# Mutations in a Minibinder Against a Cysteine Protease

The target is a cysteine protease, modelled with this sequence: MNKCNKVFQDSFGKKGTCVTACIASLLQIDFNEVPRFIDLVEGIEPYQEKANEFYRLIFGFLNDNGYAMARYHYGNKDEYLPFHSDENFFYIVCGTSKRGNDHAVIYNNGFPYHDPHGDDGFVSDPFVAEVIYKVSE

The minibinder starts from this sequence: MKLEKKEYEDGVYNITFVSDSGRVFIFDINLPEGFPIDDKEQFAKILGLPIAQQLLDDLRKTKPDITYEEAHEILKPQVKEKLKEIRQ

Modelled complex:
Amino acid sequence: MNKCNKVFQDSFGKKGTCVTACIASLLQIDFNEVPRFIDLVEGIEPYQEKANEFYRLIFGFLNDNGYAMARYHYGNKDEYLPFHSDENFFYIVCGTSKRGNDHAVIYNNGFPYHDPHGDDGFVSDPFVAEVIYKVSE
Amino acid sequence: MKLEKKEYEDGVYNITFVSDSGRVFIFDINLPEGFPIDDKEQFAKILGLPIAQQLLDDLRKTKPDITYEEAHEILKPQVKEKLKEIRQ
Repeated sequence: MNKCNKVFQDSFGKKGTCVTACIASLLQIDFNEVPRFIDLVEGIEPYQEKANEFYRLIFGFLNDNGYAMARYHYGNKDEYLPFHSDENFFYIVCGTSKRGNDHAVIYNNGFPYHDPHGDDGFVSDPFVAEVIYKVSE
Repeated sequence: MKLEKKEYEDGVYNITFVSDSGRVFIFDINLPEGFPIDDKEQFAKILGLPIAQQLLDDLRKTKPDITYEEAHEILKPQVKEKLKEIRQ
């Protein structure tokens, strides 16, 4: 995505809405137009099934709106994030917050841009980069 | 860069590339079944990270102490050029 509207999360901790805020930011729509994916998977066990359903819901929402998500699994020795020269290129990076939990933030072309938490703590130890794009030309 | 594996399950392609240096890249992407994901031209639209990482690996052979910021500025135009070449 080449534009980003900085949308902040409205819930924190285990019910943190960082992914909803990131998707709203990249699609440039209101926070309330994006499903609260973390709430929709509440109570699902084990964690792997919760995570599978979480992404199934995200993928469904994106596809229904004409988008797809490419998830780049960040290796232990990978230092580069997706980028395209000098142009704006916004995407999600997931890693560990300063609070010790998994967190999603927005990067622009290899550098941190927006932390939906609002404290600009961003993440360490990134494990995935998630690029949203239009499926059709 | 070589496509090593392509699998499709439940609306998601799981894709593995191997670079010329043997580095493995793993992606998952939610696309309709039958989408031509293994077409080289379609891959150019999503290949920025593998290309950048391969170019960094090559750059570090001659500049092993380069910083991320320095490498990022050098590699930007090279990644752009590689993506243009793949799209042709």

All structures are computational predictions, and every outcome is calculated at the modelled interface rather than measured.

## F27M, L49F and L56F

Together, F27M, L49F and L56F are expected to enhance affinity greatly. In the binder's first helix, L49 contacts target Y72, Y80, L81 and P82. The larger F49 keeps Y72 and P82 and reaches target F83, H84, F89, Y91, A129 and V131. Binder M27, in the third strand, and F56, in the first helix, retain their respective target partners, Y72 and Y80. A ring filling a largely aromatic pocket is the likeliest explanation, although the mutations are not separated here. This mutant becomes the parent sequence.

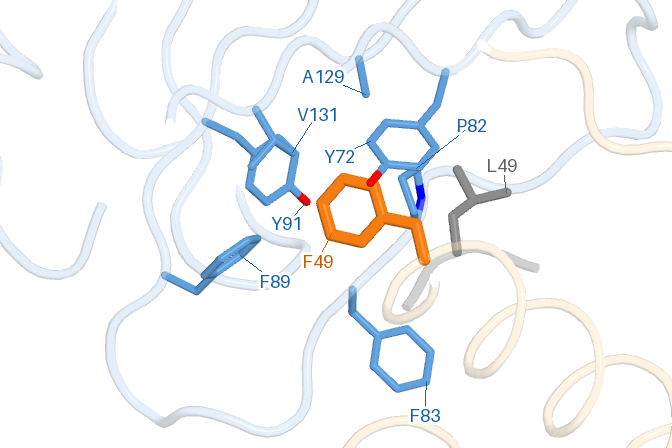
Binder L49F, with the old side chain in gray and the new in orange, among target residues in blue, including Y72, P82, F89 and Y91. Throughout, dashed lines are the polar contacts of just the one model drawn; the description keeps to bonds found in a majority of the models.

## I26N, Q54E and K80R

With I26N, Q54E and K80R, predicted affinity falls. Binder N26, in the third strand, preserves the backbone hydrogen bond to target H73 but loses the packing that isoleucine supplies. Binder E54, in the first helix, makes no lasting contact, while R80, in the second, hydrogen bonds to the backbone of target S85. These contacts do not single out a cause, and the parent sequence is retained.

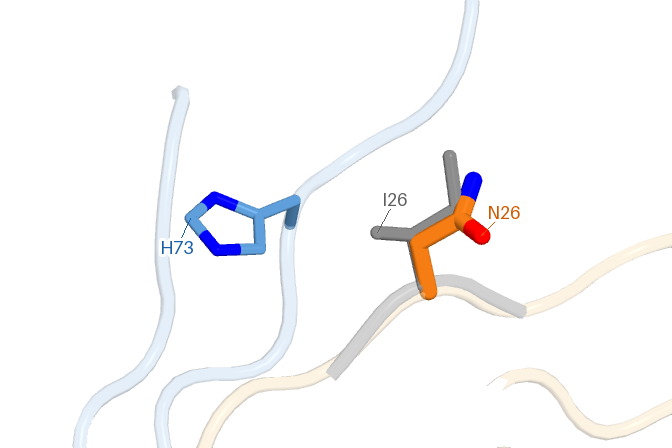
Binder I26N beside target H73.

## I46L, K76Q and K80R

The combination of I46L, K76Q and K80R is disfavored by the calculation. In the first helix, binder L46 keeps its backbone hydrogen bond to target Y72 but loses contact with Y133. In the second, binder Q76 adds a hydrogen bond to the backbone of target S85, which R80 only grazes. Lost packing or the removal of the K76 charge could contribute. The mutant is set aside.

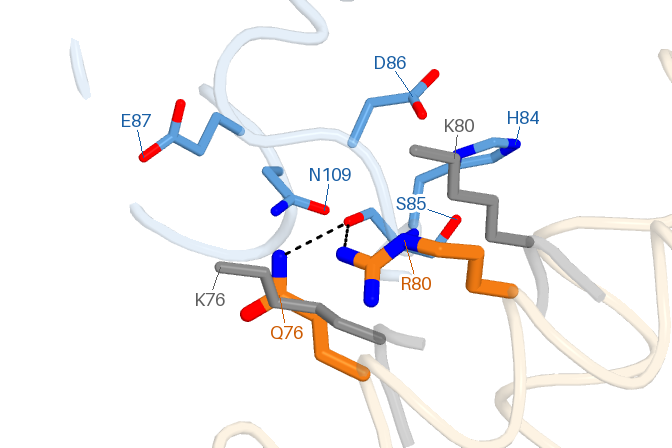
Binder K76Q and K80R near target H84, S85, D86, E87 and N109.

## N30P

N30P is predicted to diminish binding severely. In the parent sequence, this loop asparagine hydrogen bonds to the backbones of target F59 and M69, bonds to N63, and rests against F59 and A68. The mutant cannot be placed reliably on the target and is discarded. Proline lacks both the side-chain amide and the backbone NH, and it constrains the loop, so it probably dismantles this network.

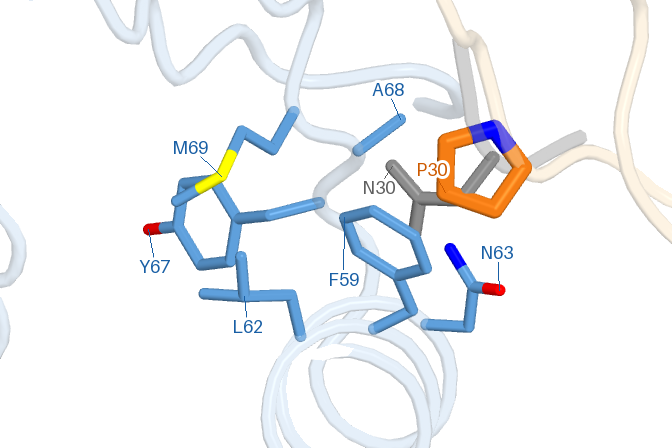
Binder N30P with target F59, N63, A68 and M69.

## K80R

On its own, K80R leaves predicted affinity essentially unchanged. The binder's lysine only brushes target S85, whereas arginine forms a salt bridge with target D86. The cost of drawing charged groups away from water may offset their attraction. K80R is therefore unlikely to explain the earlier losses by itself. The parent sequence keeps its lysine.

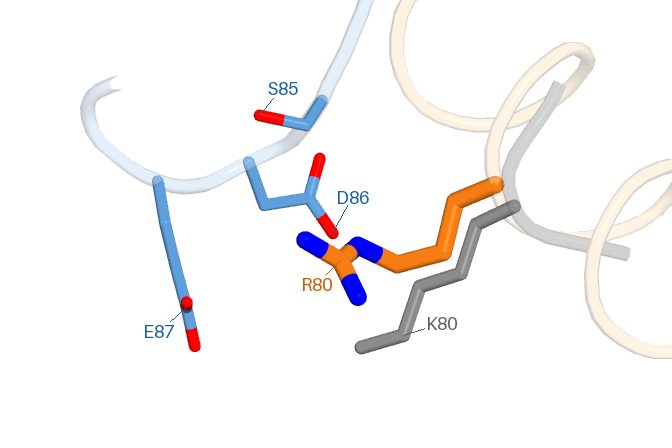
Binder K80R beside target S85, D86 and E87.

## R23T, I29K and Y68H

Predicted affinity falls sharply with R23T, I29K and Y68H. In the parent's third strand, R23 pairs with target E79 and I29 lies against target A70. Binder Y68, in the second helix, contacts target F83, G110 and F111. No dependable complex emerges for the mutant, so its contacts are unknown. A lost salt bridge, a charge at a nonpolar site and a smaller ring are all plausible causes. None of the mutations is kept.

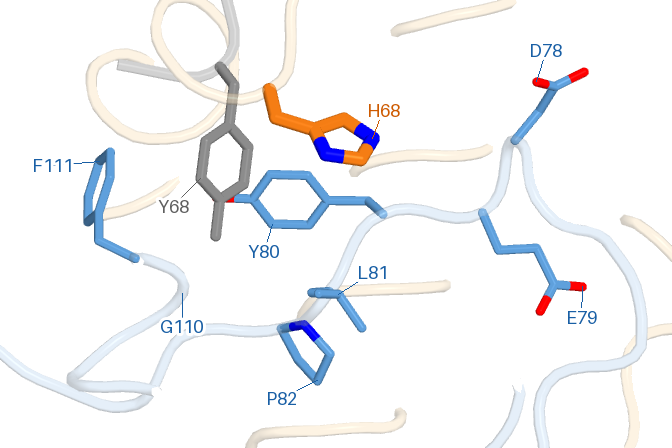
Binder Y68H near target Y80, P82, G110 and F111.

## D28L

D28L is expected to reduce affinity substantially. Binder D28, in the third strand, pairs with target R71 through both a backbone hydrogen bond and a salt bridge, and also hydrogen bonds to target H73. Leucine preserves only the backbone bond, and some helix contacts with target F83 and S85 disappear. Since the side chains are similar in shape, the carboxylate appears to be what matters. D28 stays.

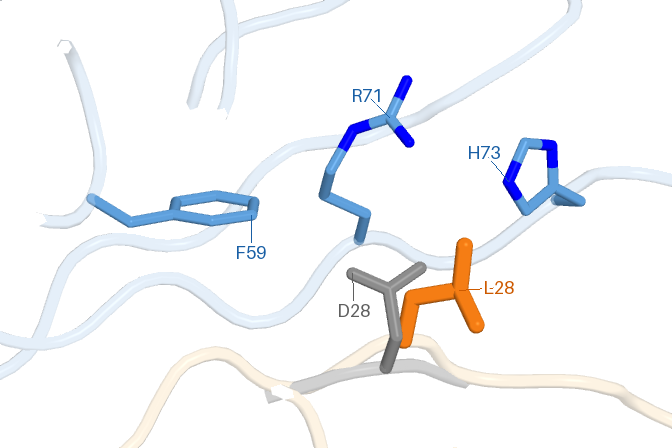
Binder D28L with target F59, R71 and H73.

## L31F, K80R and L83A

The calculation strongly disfavors L31F, K80R and L83A together. Binder loop residue L31 sits against target A68 and V135, and phenylalanine exchanges V135 for Y133. In the second helix, binder R80 and A83 have no stable target partner, and binder F49 also loses target F83. Given the neutrality of K80R alone, the bulkier loop residue or the truncation at position 83 is the likelier cause. The parent sequence stands.

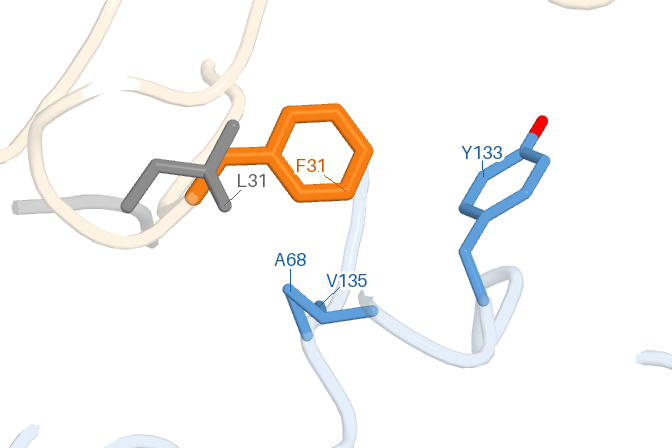
Binder L31F among target A68, Y133 and V135.

## I46M, F49I and P50R

Introducing I46M, F49I and P50R into the first helix is predicted to diminish binding greatly. All the original residues contact target Y72, and F49 fills the adjoining pocket. The mutant has no trustworthy bound arrangement and is dropped. Isoleucine probably cannot reach as far as the ring, while arginine brings bulk and charge to the place of a compact proline.

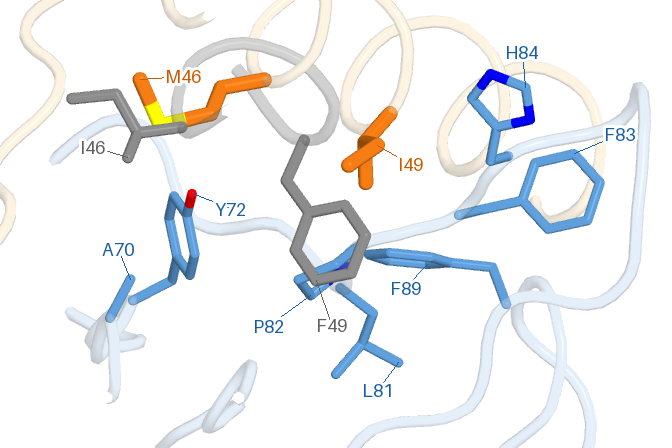
Binder F49I and I46M with target Y72, P82, F83 and F89.

## R23Y, I29Y and K45E

R23Y, I29Y and K45E bring a large fall in predicted affinity. Binder Y23 loses the salt bridge to target E79, and E45, in the first helix, trades a hydrogen bond with target S136 for a backbone bond to Y133. Binder Y29 spreads from target A70 to M69 and Y133, but nearby L31 loses target A68 and V135. The tyrosine may gain its contacts by displacing the loop. The mutant is not carried forward.

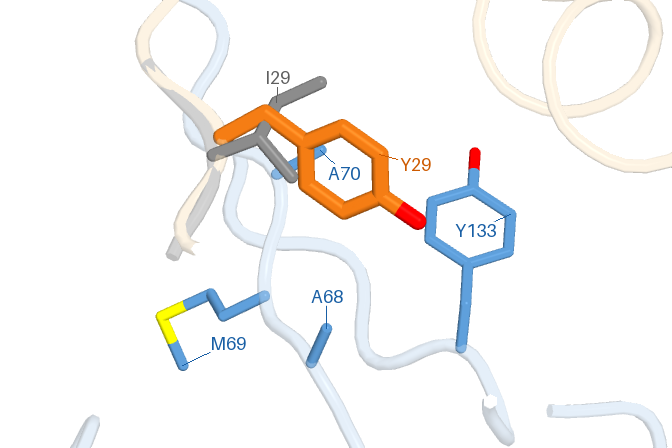
Binder I29Y beside target A68, M69, A70 and Y133.

## G48A, F49L and Q53E

The mutant carrying G48A, F49L and Q53E is strongly disfavored by the calculation. Within the first helix, binder A48 remains marginal to the interface and E53 settles against target Y80. Binder L49 holds target Y72 and P82 but no longer reaches the rest of the pocket, including F89, Y91 and V131. This reversal supports the importance of F49 without isolating it. The parent sequence is unchanged.

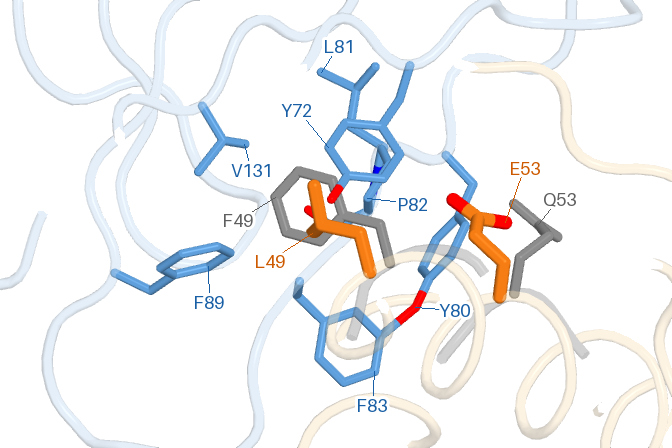
Binder F49L and Q53E with target Y72, Y80, P82, F89 and V131.

## L31N, L47M and A52K

L31N, L47M and A52K are expected to reduce affinity markedly. Binder N31 gains a hydrogen bond to target Y133 but gives up V135, and its neighbor N30 loses a backbone bond to target N63. In the first helix, binder M47 has no stable target contact, while K52 extends from target F83 to P82 and H84. The new contacts may fail to compensate for a disturbed loop. The mutant is rejected.

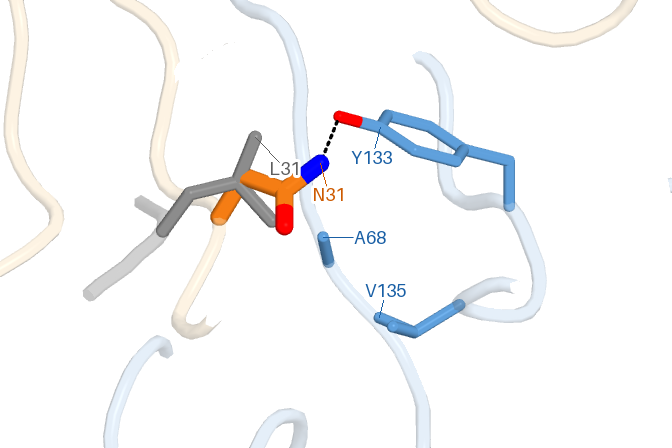
Binder L31N near target A68, Y133 and V135.

## I26E, L31S and F56Y

Predicted affinity falls with I26E, L31S and F56Y. Binder E26 and Y56 maintain the contacts with target H73 and Y80, respectively. The small, polar S31 loses target A68 and V135, and binder N30 sheds part of its hydrogen bond network. This suggests that leucine at position 31 helps hold N30 in place. The parent sequence is kept.

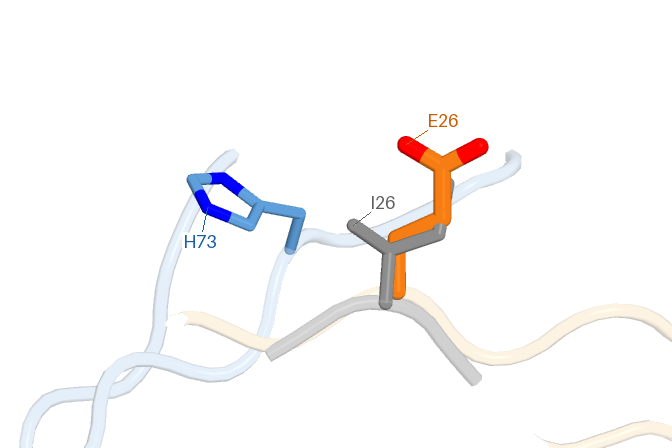
Binder I26E next to target H73.

## E69D

E69D is predicted to diminish binding. Binder E69, in the second helix, lies against target F111, which aspartate scarcely reaches. Because the charge is conserved, the loss probably reflects the missing methylene group, which gives glutamate extra length and nonpolar surface. E69 remains.

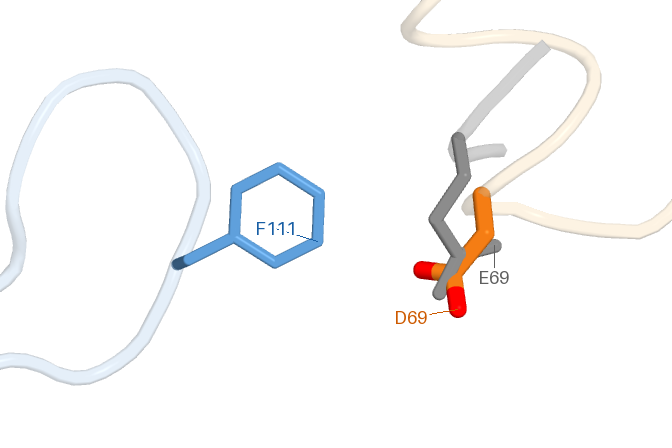
Binder E69D beside target F111.

## I26N, L47A and K80R

With I26N, L47A and K80R, predicted affinity rises. Binder N26 again keeps only its backbone bond to target H73, R80 forms a salt bridge with target D86, and M27 gains contact with target A70. Binder A47, like the leucine it replaces, has no lasting target contact.

The earlier, disfavored mutant with I26N and K80R carries Q54E in place of L47A, so the difference lies at positions without direct contacts. Alanine may let the first helix settle differently, but this is conjecture. All three mutations enter the parent sequence.

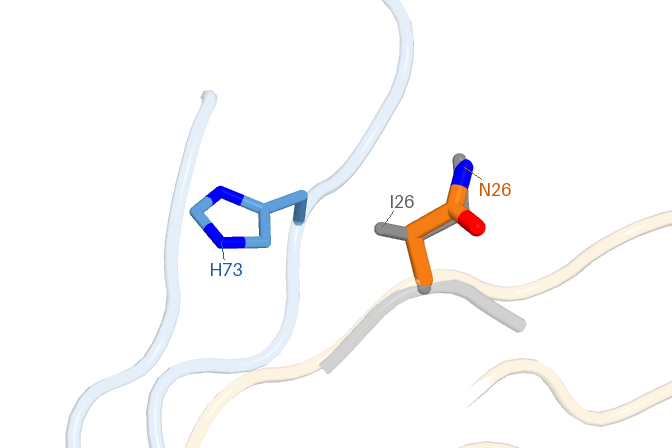
Binder I26N with target H73.

## F35M, Y68G and H72Y

F35M, Y68G and H72Y are expected to reduce affinity greatly. Binder Y68 contacts target Y80, G110 and F111 and hydrogen bonds to the G110 backbone, whereas glycine merely skims F111. Binder loop residue M35 gains packing with target V135, and Y72, in the binder's second helix, adds a bond to the backbone of target S85. Losing the ring at position 68, and perhaps loosening the helix with glycine, probably outweighs these gains. The mutant is discarded.

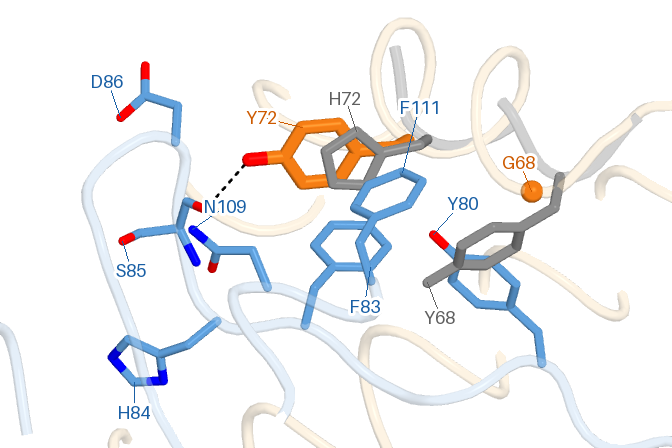
Binder H72Y and Y68G with target Y80, F83, S85, N109 and F111.

## I46L

I46L alone is predicted to boost binding. Both residues make the same backbone hydrogen bond to target Y72, and binder I29 gains contact with target A68. Leucine generally suits helices better, but the local contacts do not explain the improvement. The earlier loss involving I46L may reflect its accompanying mutations or the different parent, in which I46 also contacts target Y133. This mutant becomes the parent sequence.

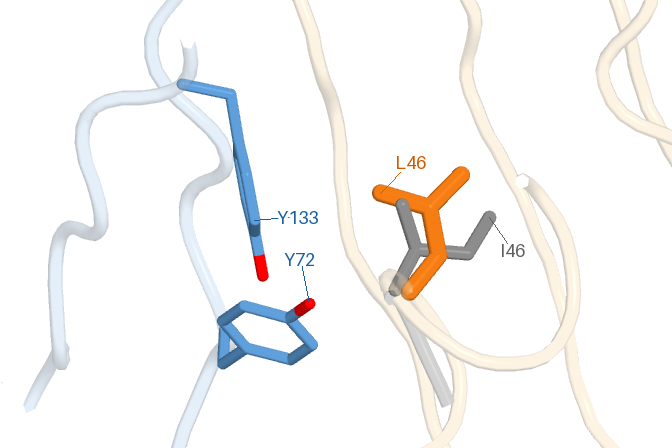
Binder I46L near target Y72 and Y133.

## V79T

Predicted affinity holds about level with V79T. Binder V79, in the second helix, rests against target H84, which the similarly sized but more polar threonine touches only lightly. Binder Y68 meanwhile gains target P82 and H84 and moves its hydrogen bond from the backbone of G110 to that of N109. These shifts may cancel out, and valine is retained.

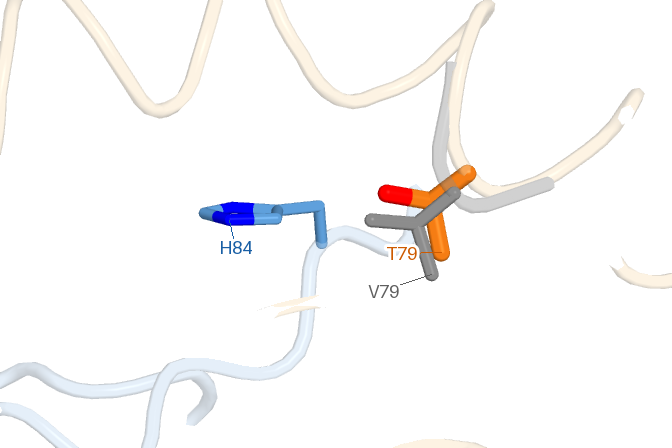
Binder V79T beside target H84.

## The resulting design

The best design carries I26N, F27M, I46L, L47A, L49F, L56F and K80R. Its interface is confidently modelled, and its predicted affinity is far above that of the starting design.

Its sequence is: MKLEKKEYEDGVYNITFVSDSGRVFNMDINLPEGFPIDDKEQFAKLAGFPIAQQLFDDLRKTKPDITYEEAHEILKPQVREKLKEIRQ

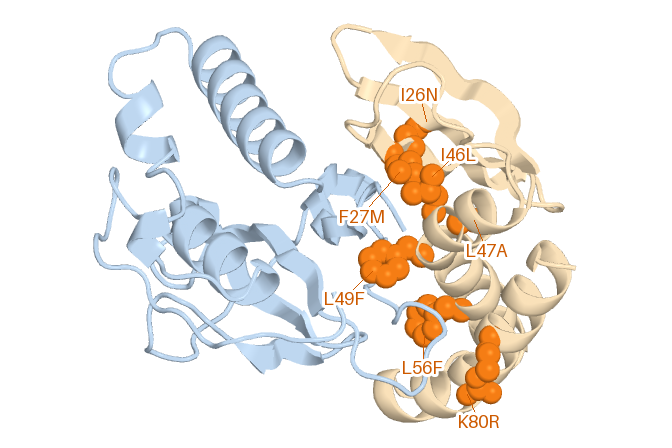
The final complex, with the target in pale blue, the binder in pale orange and the side chains that differ from the start as orange spheres.

## What the predictions favor

The predictions favor a binder strand whose backbone pairs with target R71 and H73, with aspartate at binder position 28 to engage both side chains. In the following loop, they favor asparagine at 30 for hydrogen bonds to target F59, N63 and M69. Single mutations support both choices. The flanking binder residues I29 and L31 appear best kept aliphatic, although that evidence comes from combined mutations.

In the binder's first helix, the calculation prefers phenylalanine at 49, in the pocket lined by target Y72, P82, F89, Y91 and V131, and leucine at 46 in the final background. In the second, it prefers tyrosine at 68 and glutamate at 69 against target F111. Of these, only positions 46 and 69 are tested alone. Binder positions 79 and 80 tolerate conservative changes.

The predictions argue against proline at binder position 30, removal of the carboxylate at 28 and a shorter side chain at 69. They also disfavor mutants with smaller residues at 49 or 68, or with aromatic or polar residues at 29 or 31. An added salt bridge or hydrogen bond does not reliably raise predicted affinity, especially when these central contacts are disturbed.